Interviewer: The target is an LppP/LprE family lipoprotein from Tsukamurella: MGGSVDCTLNWVALGIHGTVSSPRQVLLFDHRKFAGTPTKKANAYTSVVGSSGPGQITVRFKWLAPSDPNAAPSGRADVRFQLMPQSPPRPLDPIPAPVAD

The starting design is an antibody Fv, with its heavy chain (HC) and light chain (LC) each numbered sequentially: VH: EVQLQESGPSLVKPSQTLSLTCSVTGDSITSHFWSWIRKFPGNKLEYMGYIYYTGYIYYHPSLKSRISITRDTSKNQYYLQLNSVTTEDTATYYCASDFGGVWGAGTTVTVSS VL: DIVLTQSPATLSVTPGDSVSLSCRASQSVINILHWYQQKSHESPRLLIKYASTRASGIPSRFSGSGSGTDFTLSINSVETEDFGMYFCQQQYNGPYTFGGGTKLEIK

Folding the sequences together gives this model.
Amino acid sequence: MGGSVDCTLNWVALGIHGTVSSPRQVLLFDHRKFAGTPTKKANAYTSVVGSSGPGQITVRFKWLAPSDPNAAPSGRADVRFQLMPQSPPRPLDPIPAPVAD
Amino acid sequence: EVQLQESGPSLVKPSQTLSLTCSVTGDSITSHFWSWIRKFPGNKLEYMGYIYYTGYIYYHPSLKSRISITRDTSKNQYYLQLNSVTTEDTATYYCASDFGGVWGAGTTVTVSS
Amino acid sequence: DIVLTQSPATLSVTPGDSVSLSCRASQSVINILHWYQQKSHESPRLLIKYASTRASGIPSRFSGSGSGTDFTLSINSVETEDFGMYFCQQQYNGPYTFGGGTKLEIK
């Protein structure tokens, strides 16, 4: 678990059956109140890689391109999420189509 | 490239429901958040609401009792319904992608008897 | 509601002039402030997102600055295609609001 540099947008990562390729989901919290998830579906290889400012975290998505080995996804995008006062955390970067719902 | 096109009636009588369709090409409506915005006579813009890629919906508080935004992912379309319209709802209505900054051409709707 | 006040309402310039357009918010919107251009008979076009990031395909003569409550759109060396309306918009706190606009017109 972790949070933004100001501890206002917090997260818990959950895996189903703990392998590197298993589906993962990130639960997002406004302080301690559940605020949603970055994507509706769980996606393998998903991680939180840091915070670039107050109320902001960066989620790293990865996905398998055709012919990728399971341990070496070549698809990658970082998406920043911003805590919002009265709505779910807002992605500031595009959600990649392979990980979108 | 993403393109949006509004369609619907240009004239609606007071107390009726305004229904508009936004047809999206070049991307899936499950990838962004999709908005309705209107421009009143006199150039004032109002952000009416959006539907998020996760299905979360936001409505402008002043419209909340009479607005509905829905989508049909199989048609790649999303919709605006505004109930109980008055002449004050006369405006040019736009659909827009807020991530790509792409707006439709707009459709002018007049509410009059 | 967060009120966005744009000034000036009208700005008359000659092509080649450099200009700055102001947007002031009634309360902080951090950096969630966008700039749009709308020419006659066209849809709005996103110029600057998140106060300072140019949208894809926007010429480098457009730039944005500011945070909190005071924001500026700058156009270095105005070109004939730049004449039209300019709006700021905040998407930080609902209801999301637009400024009243600045008309950039030829002198």

How does it sit?

Designer: Mostly along a proline-rich target loop, from Met84 to Ile95. HC aromatics cover Pro91 and its neighbours, while LC Tyr50 and Gln91 hydrogen-bond to Arg90. Residues without an HC or LC label are the target's. All structures and binding effects here are computed, not measured.

Interviewer: LC Tyr50 also touches Leu92, LC Tyr92 rests on Pro85, and LC Tyr96 grazes Met84 and Ser87. Do LC Y50R, Y92V and Y96F together improve binding?

Designer: No, predicted binding is far worse, with no reliable pose. Arginine near Arg90 could be repelled, but no single change can be blamed.

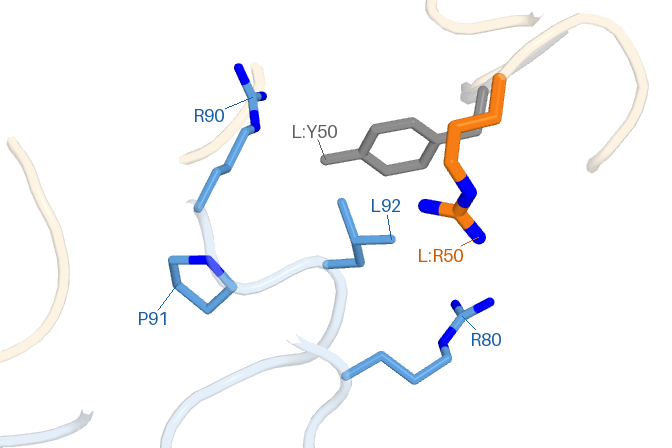
LC Y50R overlaid on the earlier pose near Arg90 and Leu92, with the old side chain gray, the new orange and target residues blue. The close-ups each come from a single predicted structure, whose polar contacts are dashed; some don't hold up in repeat predictions, and the text doesn't count them.

Interviewer: Does LC Y92H alone, replacing the tyrosine on Pro85, sacrifice binding strength?

Designer: Yes, a great deal of predicted strength goes, and the placement becomes uncertain. Aromatic rings stack well on proline, and the smaller, more polar histidine probably does so poorly.

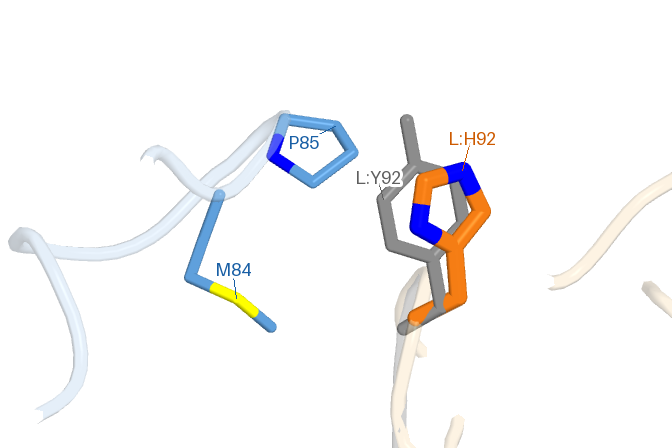
LC Y92H overlaid on the earlier pose beside Met84 and Pro85.

Interviewer: HC Phe99 covers Pro91, Leu92 and Asp93, LC Ile30 brushes Gln82, and LC Tyr50 meets Arg90 and Leu92. If the baseline acquires HC F99H, LC I30V and LC Y50F, which way does binding move?

Designer: Steeply downward, most likely. No dependable pose emerges. Lost hydrophobic contact or the missing hydroxyl could each contribute.

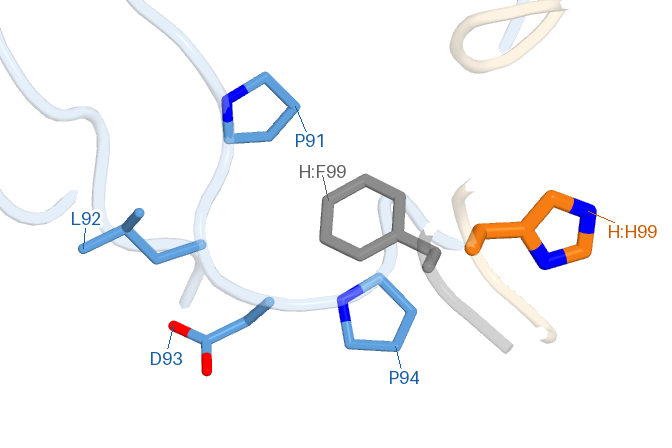
HC F99H with Pro91, Leu92 and Asp93.

Interviewer: HC Tyr53 hydrogen-bonds to the Pro38 backbone and touches Pro38, Pro91 and Ile95. How does HC Y53V change binding?

Designer: It leaves predicted binding about as is, so the baseline stays. Valine contacts Ile95 and Ala100, while HC Phe33 picks up Pro91. Those nonpolar contacts may offset the lost bond.

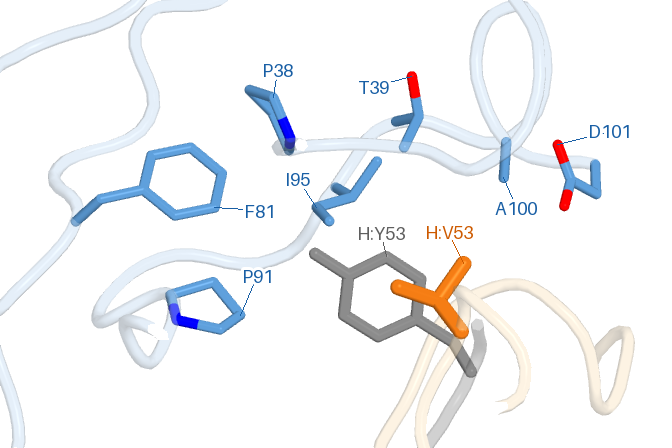
HC Y53V with Pro38, Pro91, Ile95 and Ala100.

Interviewer: HC Phe33 lies against Arg90. If I introduce HC F33Y, does binding go down?

Designer: Yes, the prediction drops sharply and the pose is unresolved. There may be no room for the added hydroxyl.

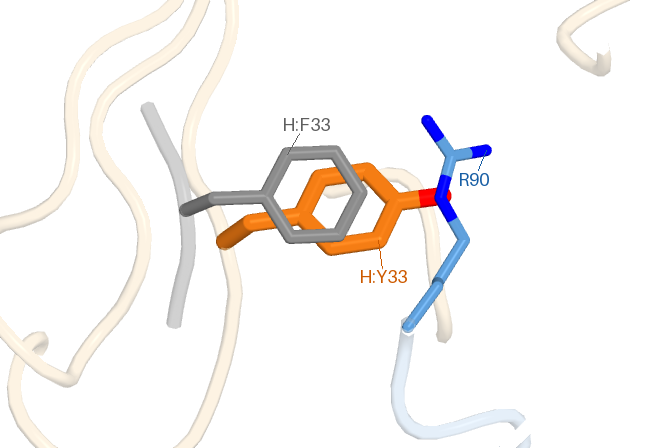
HC F33Y beside Arg90.

Interviewer: Does HC Y53F, at the tyrosine touching Pro38, Pro91 and Ile95, give better binding?

Designer: No, it is predicted to bind far worse, without a trustworthy pose. Valine also lacks the Pro38 bond, so that loss alone cannot explain it.

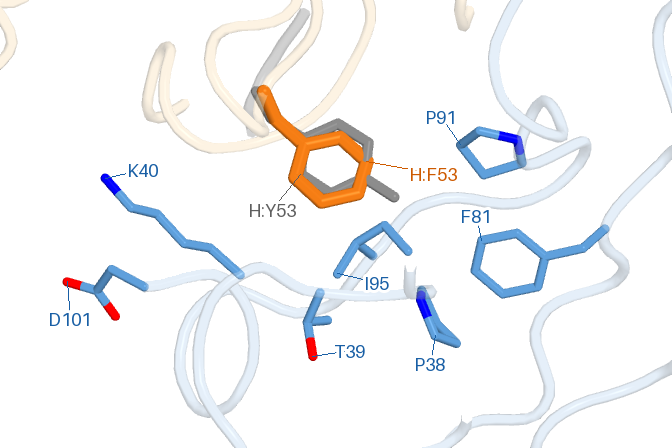
HC Y53F with Pro38, Pro91 and Ile95.

Interviewer: Does LC Y50S, shrinking the residue against Arg90 and Leu92, cost binding strength?

Designer: Yes, predicted strength plainly falls, and no firm placement appears. Serine keeps a hydroxyl but is probably too short to reach either partner.

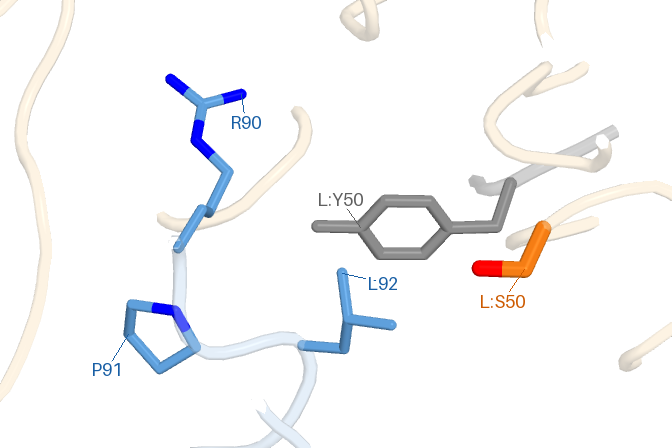
LC Y50S with Arg90 and Leu92.

Interviewer: HC Tyr52 bonds to the Pro89 backbone and leans on Pro91. Where would HC Y52S take binding?

Designer: Far downward, most likely, with the pose in doubt. Removing the ring presumably leaves Pro91 poorly covered.

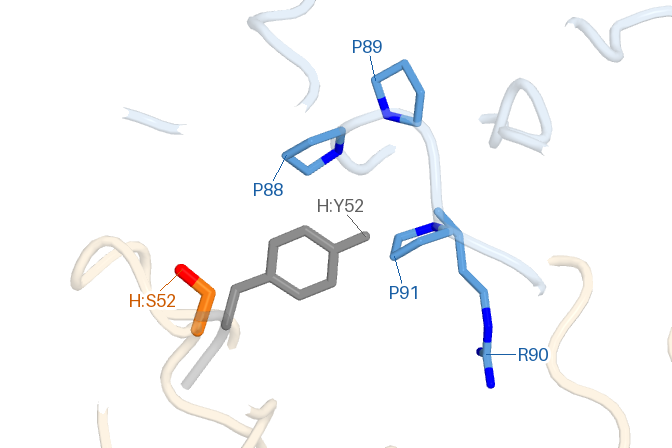
HC Y52S overlaid on the earlier pose near Pro89 and Pro91.

Interviewer: Take that tyrosine again, plus HC Ser31, which skims Ile95 and Ala100, and LC Asn93, on Pro85. What do HC S31W, HC Y52F and LC N93D do?

Designer: Predicted binding is about level, and none is kept. Tryptophan meets Ala100, phenylalanine covers Pro88 and Pro91, and aspartate stays on Pro85. HC Phe99 trades Pro91 for Pro94, and LC Gln91 gains a backbone bond to Arg90. The ring at HC 52 seems to matter more than its hydroxyl, though the other changes could be compensating.

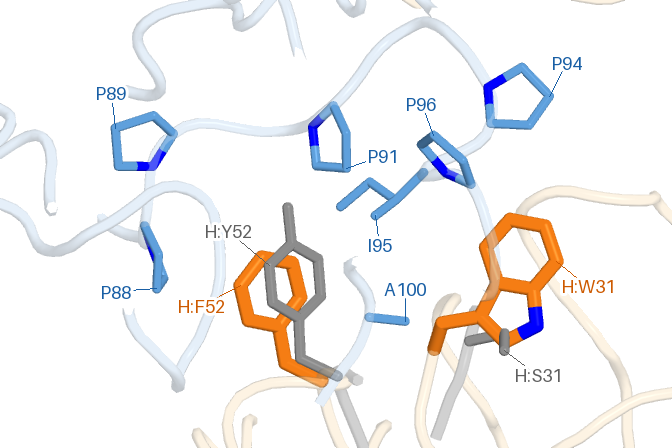
HC Y52F and S31W with Pro88, Pro91 and Ala100.

Interviewer: If I introduce HC Y53S, replacing the ring among Pro38, Pro91 and Ile95, does binding drop?

Designer: Yes, heavily in the prediction, and no convincing pose remains. Unlike valine, serine offers little nonpolar surface for Ile95, which may be why.

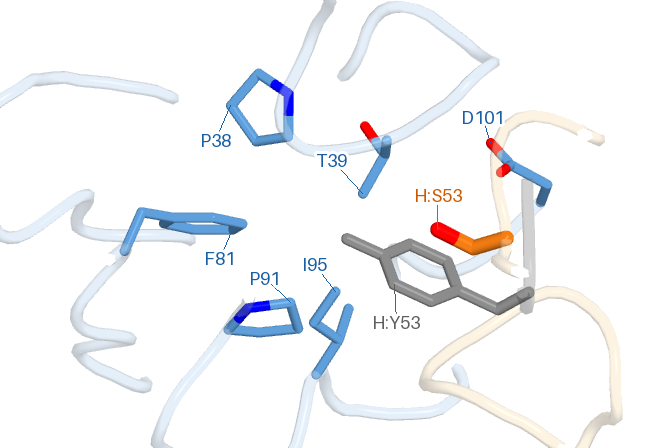
HC Y53S with Pro38, Pro91 and Ile95.

Interviewer: LC Ile30 only brushes Gln82. Does LC I30M help binding?

Designer: No, predicted binding is far worse and the placement unreliable. So light a contact doesn't explain that; the branched isoleucine may support its own loop.

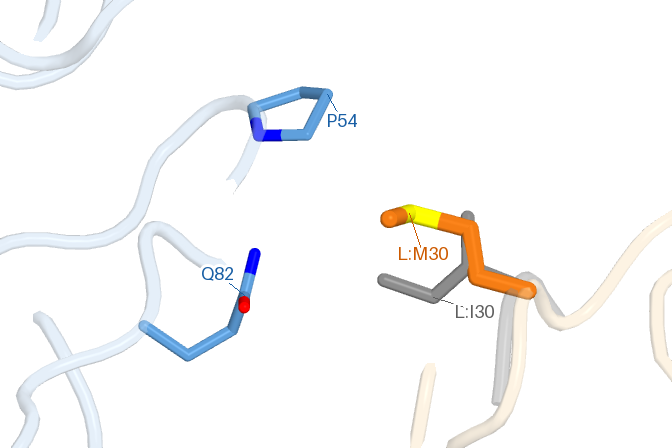
LC I30M near Pro54 and Gln82.

Interviewer: Does LC N93Y, at the asparagine on Pro85, sacrifice strength?

Designer: No, predicted strength plainly improves, and this becomes the baseline. Tyrosine spans Pro85 and Gln86, the LC Gly94 backbone bonds to Gln86, and HC Phe99 gains Pro94. The broad ring probably seats this stretch of the target loop better.

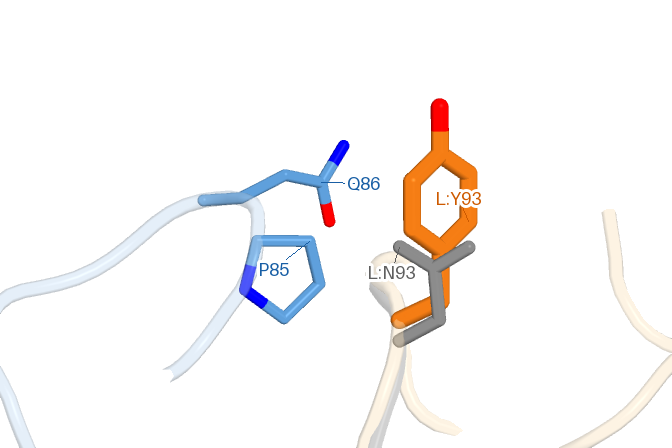
LC N93Y with Pro85 and Gln86.

Interviewer: In this baseline, HC Tyr53 still meets Pro38, Pro91 and Ile95, HC Phe99 covers Leu92 to Pro94, and LC Tyr50 touches Leu92. Which way would HC Y53V, HC F99V and LC Y50Q move binding?

Designer: Well downward, most likely. HC Val53 has no stable contact, HC Val99 loses Leu92, and LC Gln50 keeps it. HC Asp98 gains a salt bridge to Arg90, but HC Tyr52 loses its Pro89 bond and LC Ile32 leaves Met84. Removing so much aromatic surface together probably outweighs the bridge.

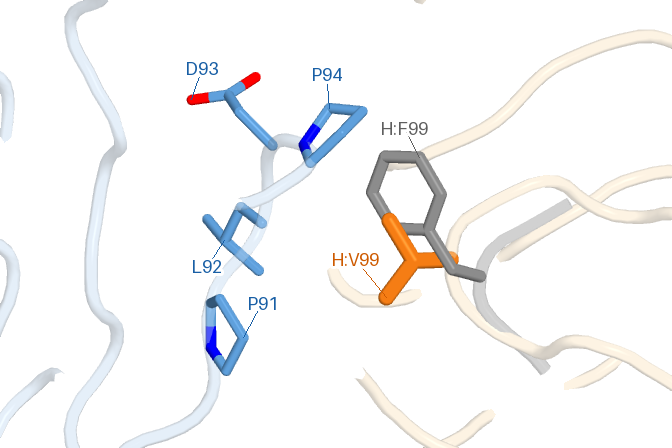
HC F99V with Leu92, Asp93 and Pro94.

Interviewer: HC Ile29 and His32 make no lasting target contact, while HC Tyr53 holds Pro38, Pro91 and Ile95. How do HC I29V, H32N and Y53M affect binding?

Designer: They plainly boost predicted binding, and all join the baseline. Asparagine touches Pro94 and bonds to the Ile95 backbone. Methionine reaches Thr39, Ile95, Ala100 and Asp101, while valine stays off the target. The HC Asp98 bridge to Arg90 forms, and HC Tyr52 loses its Pro89 bond. A firmer grip around Ile95 may explain the gain, but the credit can't be divided.

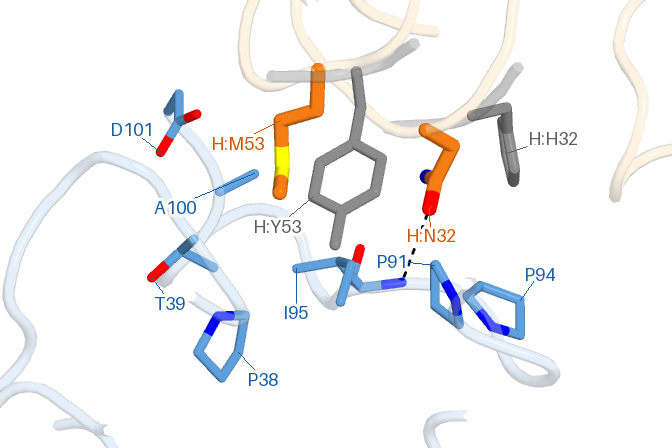
HC Y53M and H32N with Thr39, Pro94, Ile95 and Ala100.

Interviewer: HC Met53 now lies between Thr39 and Ile95, LC Gln91 grazes Met84 and Arg90, and the LC Gly94 backbone bonds to Gln86. If I introduce HC M53Y, LC Q91E and LC G94Q, does binding go down?

Designer: No, the prediction holds roughly steady, and the baseline stays. Tyrosine regains the Pro38 bond, glutamate forms a salt bridge with Arg90, and glutamine adds a bond to the Gln86 backbone. However, HC Tyr56 and LC Tyr93 lose their Gln86 contacts, so gains and losses may cancel.

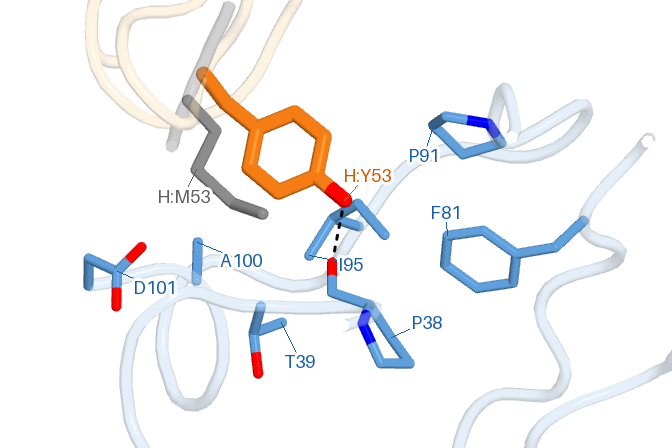
HC M53Y with Pro38, Thr39, Pro91 and Ile95.

Interviewer: LC Tyr96 just skims Ser87. Does LC Y96W strengthen binding?

Designer: No, predicted binding is plainly worse. Tryptophan grazes Arg90, LC Tyr50 bonds to Arg90 and the Leu92 backbone, and HC Asn32 leans on Ile95. But the HC Asp98 bridge goes, along with HC Tyr56's bond to Gln86 and HC Phe99's contact with Pro94. The larger ring may disturb the arrangement around Arg90.

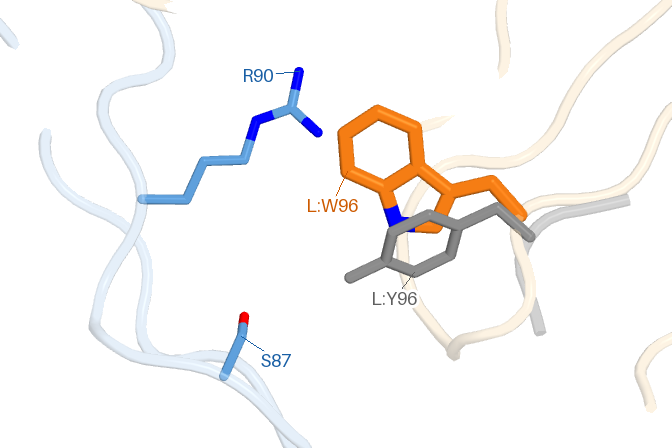
LC Y96W with Ser87 and Arg90.

Interviewer: Which design is best overall?

Designer: The one carrying LC N93Y with HC I29V, H32N and Y53M. Its predicted binding is far better than the start's, though the modelled interface is only moderately certain. Its sequence is: VH: EVQLQESGPSLVKPSQTLSLTCSVTGDSVTSNFWSWIRKFPGNKLEYMGYIYMTGYIYYHPSLKSRISITRDTSKNQYYLQLNSVTTEDTATYYCASDFGGVWGAGTTVTVSS VL: DIVLTQSPATLSVTPGDSVSLSCRASQSVINILHWYQQKSHESPRLLIKYASTRASGIPSRFSGSGSGTDFTLSINSVETEDFGMYFCQQQYYGPYTFGGGTKLEIK

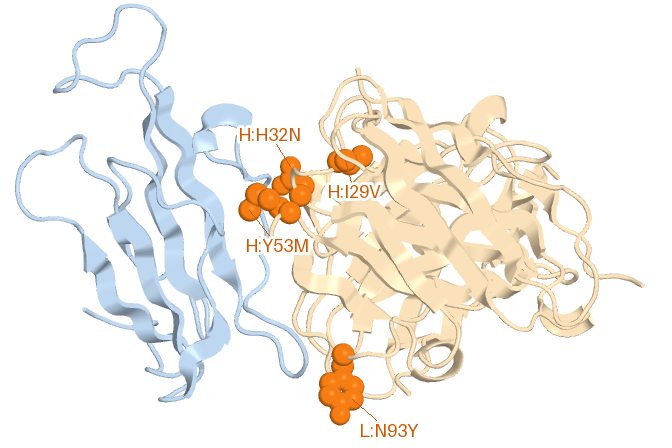
The final complex, with the target pale blue, the binder pale orange and side chains that differ from the start as orange spheres.

Interviewer: What does this target want from a binder?

Designer: The predictions favor aromatic cover along its proline-rich loop: tyrosines at LC 92 and 93 over Pro85, a ring at HC 52 on Pro91, Phe at HC 33 against Arg90, Phe at HC 99 along Pro91 to Pro94, and Tyr at LC 50 on Leu92. In the best design, HC Asp98 pairs with Arg90, HC Tyr56 and LC Gly94 bond to Gln86, and HC Asn32 bonds to the Ile95 backbone. HC 53 accepts Met or Tyr beside Ile95, and Val in the starting design, but neither Phe nor Ser.

They disfavor shrinking the aromatics at HC 52, LC 50 and LC 92, adding a hydroxyl at HC 33, and putting Met at LC 30 or Trp at LC 96. Extra hydrogen bonds or salt bridges bring no predicted gain here when they come at the expense of the contacts around Gln86 or Leu92.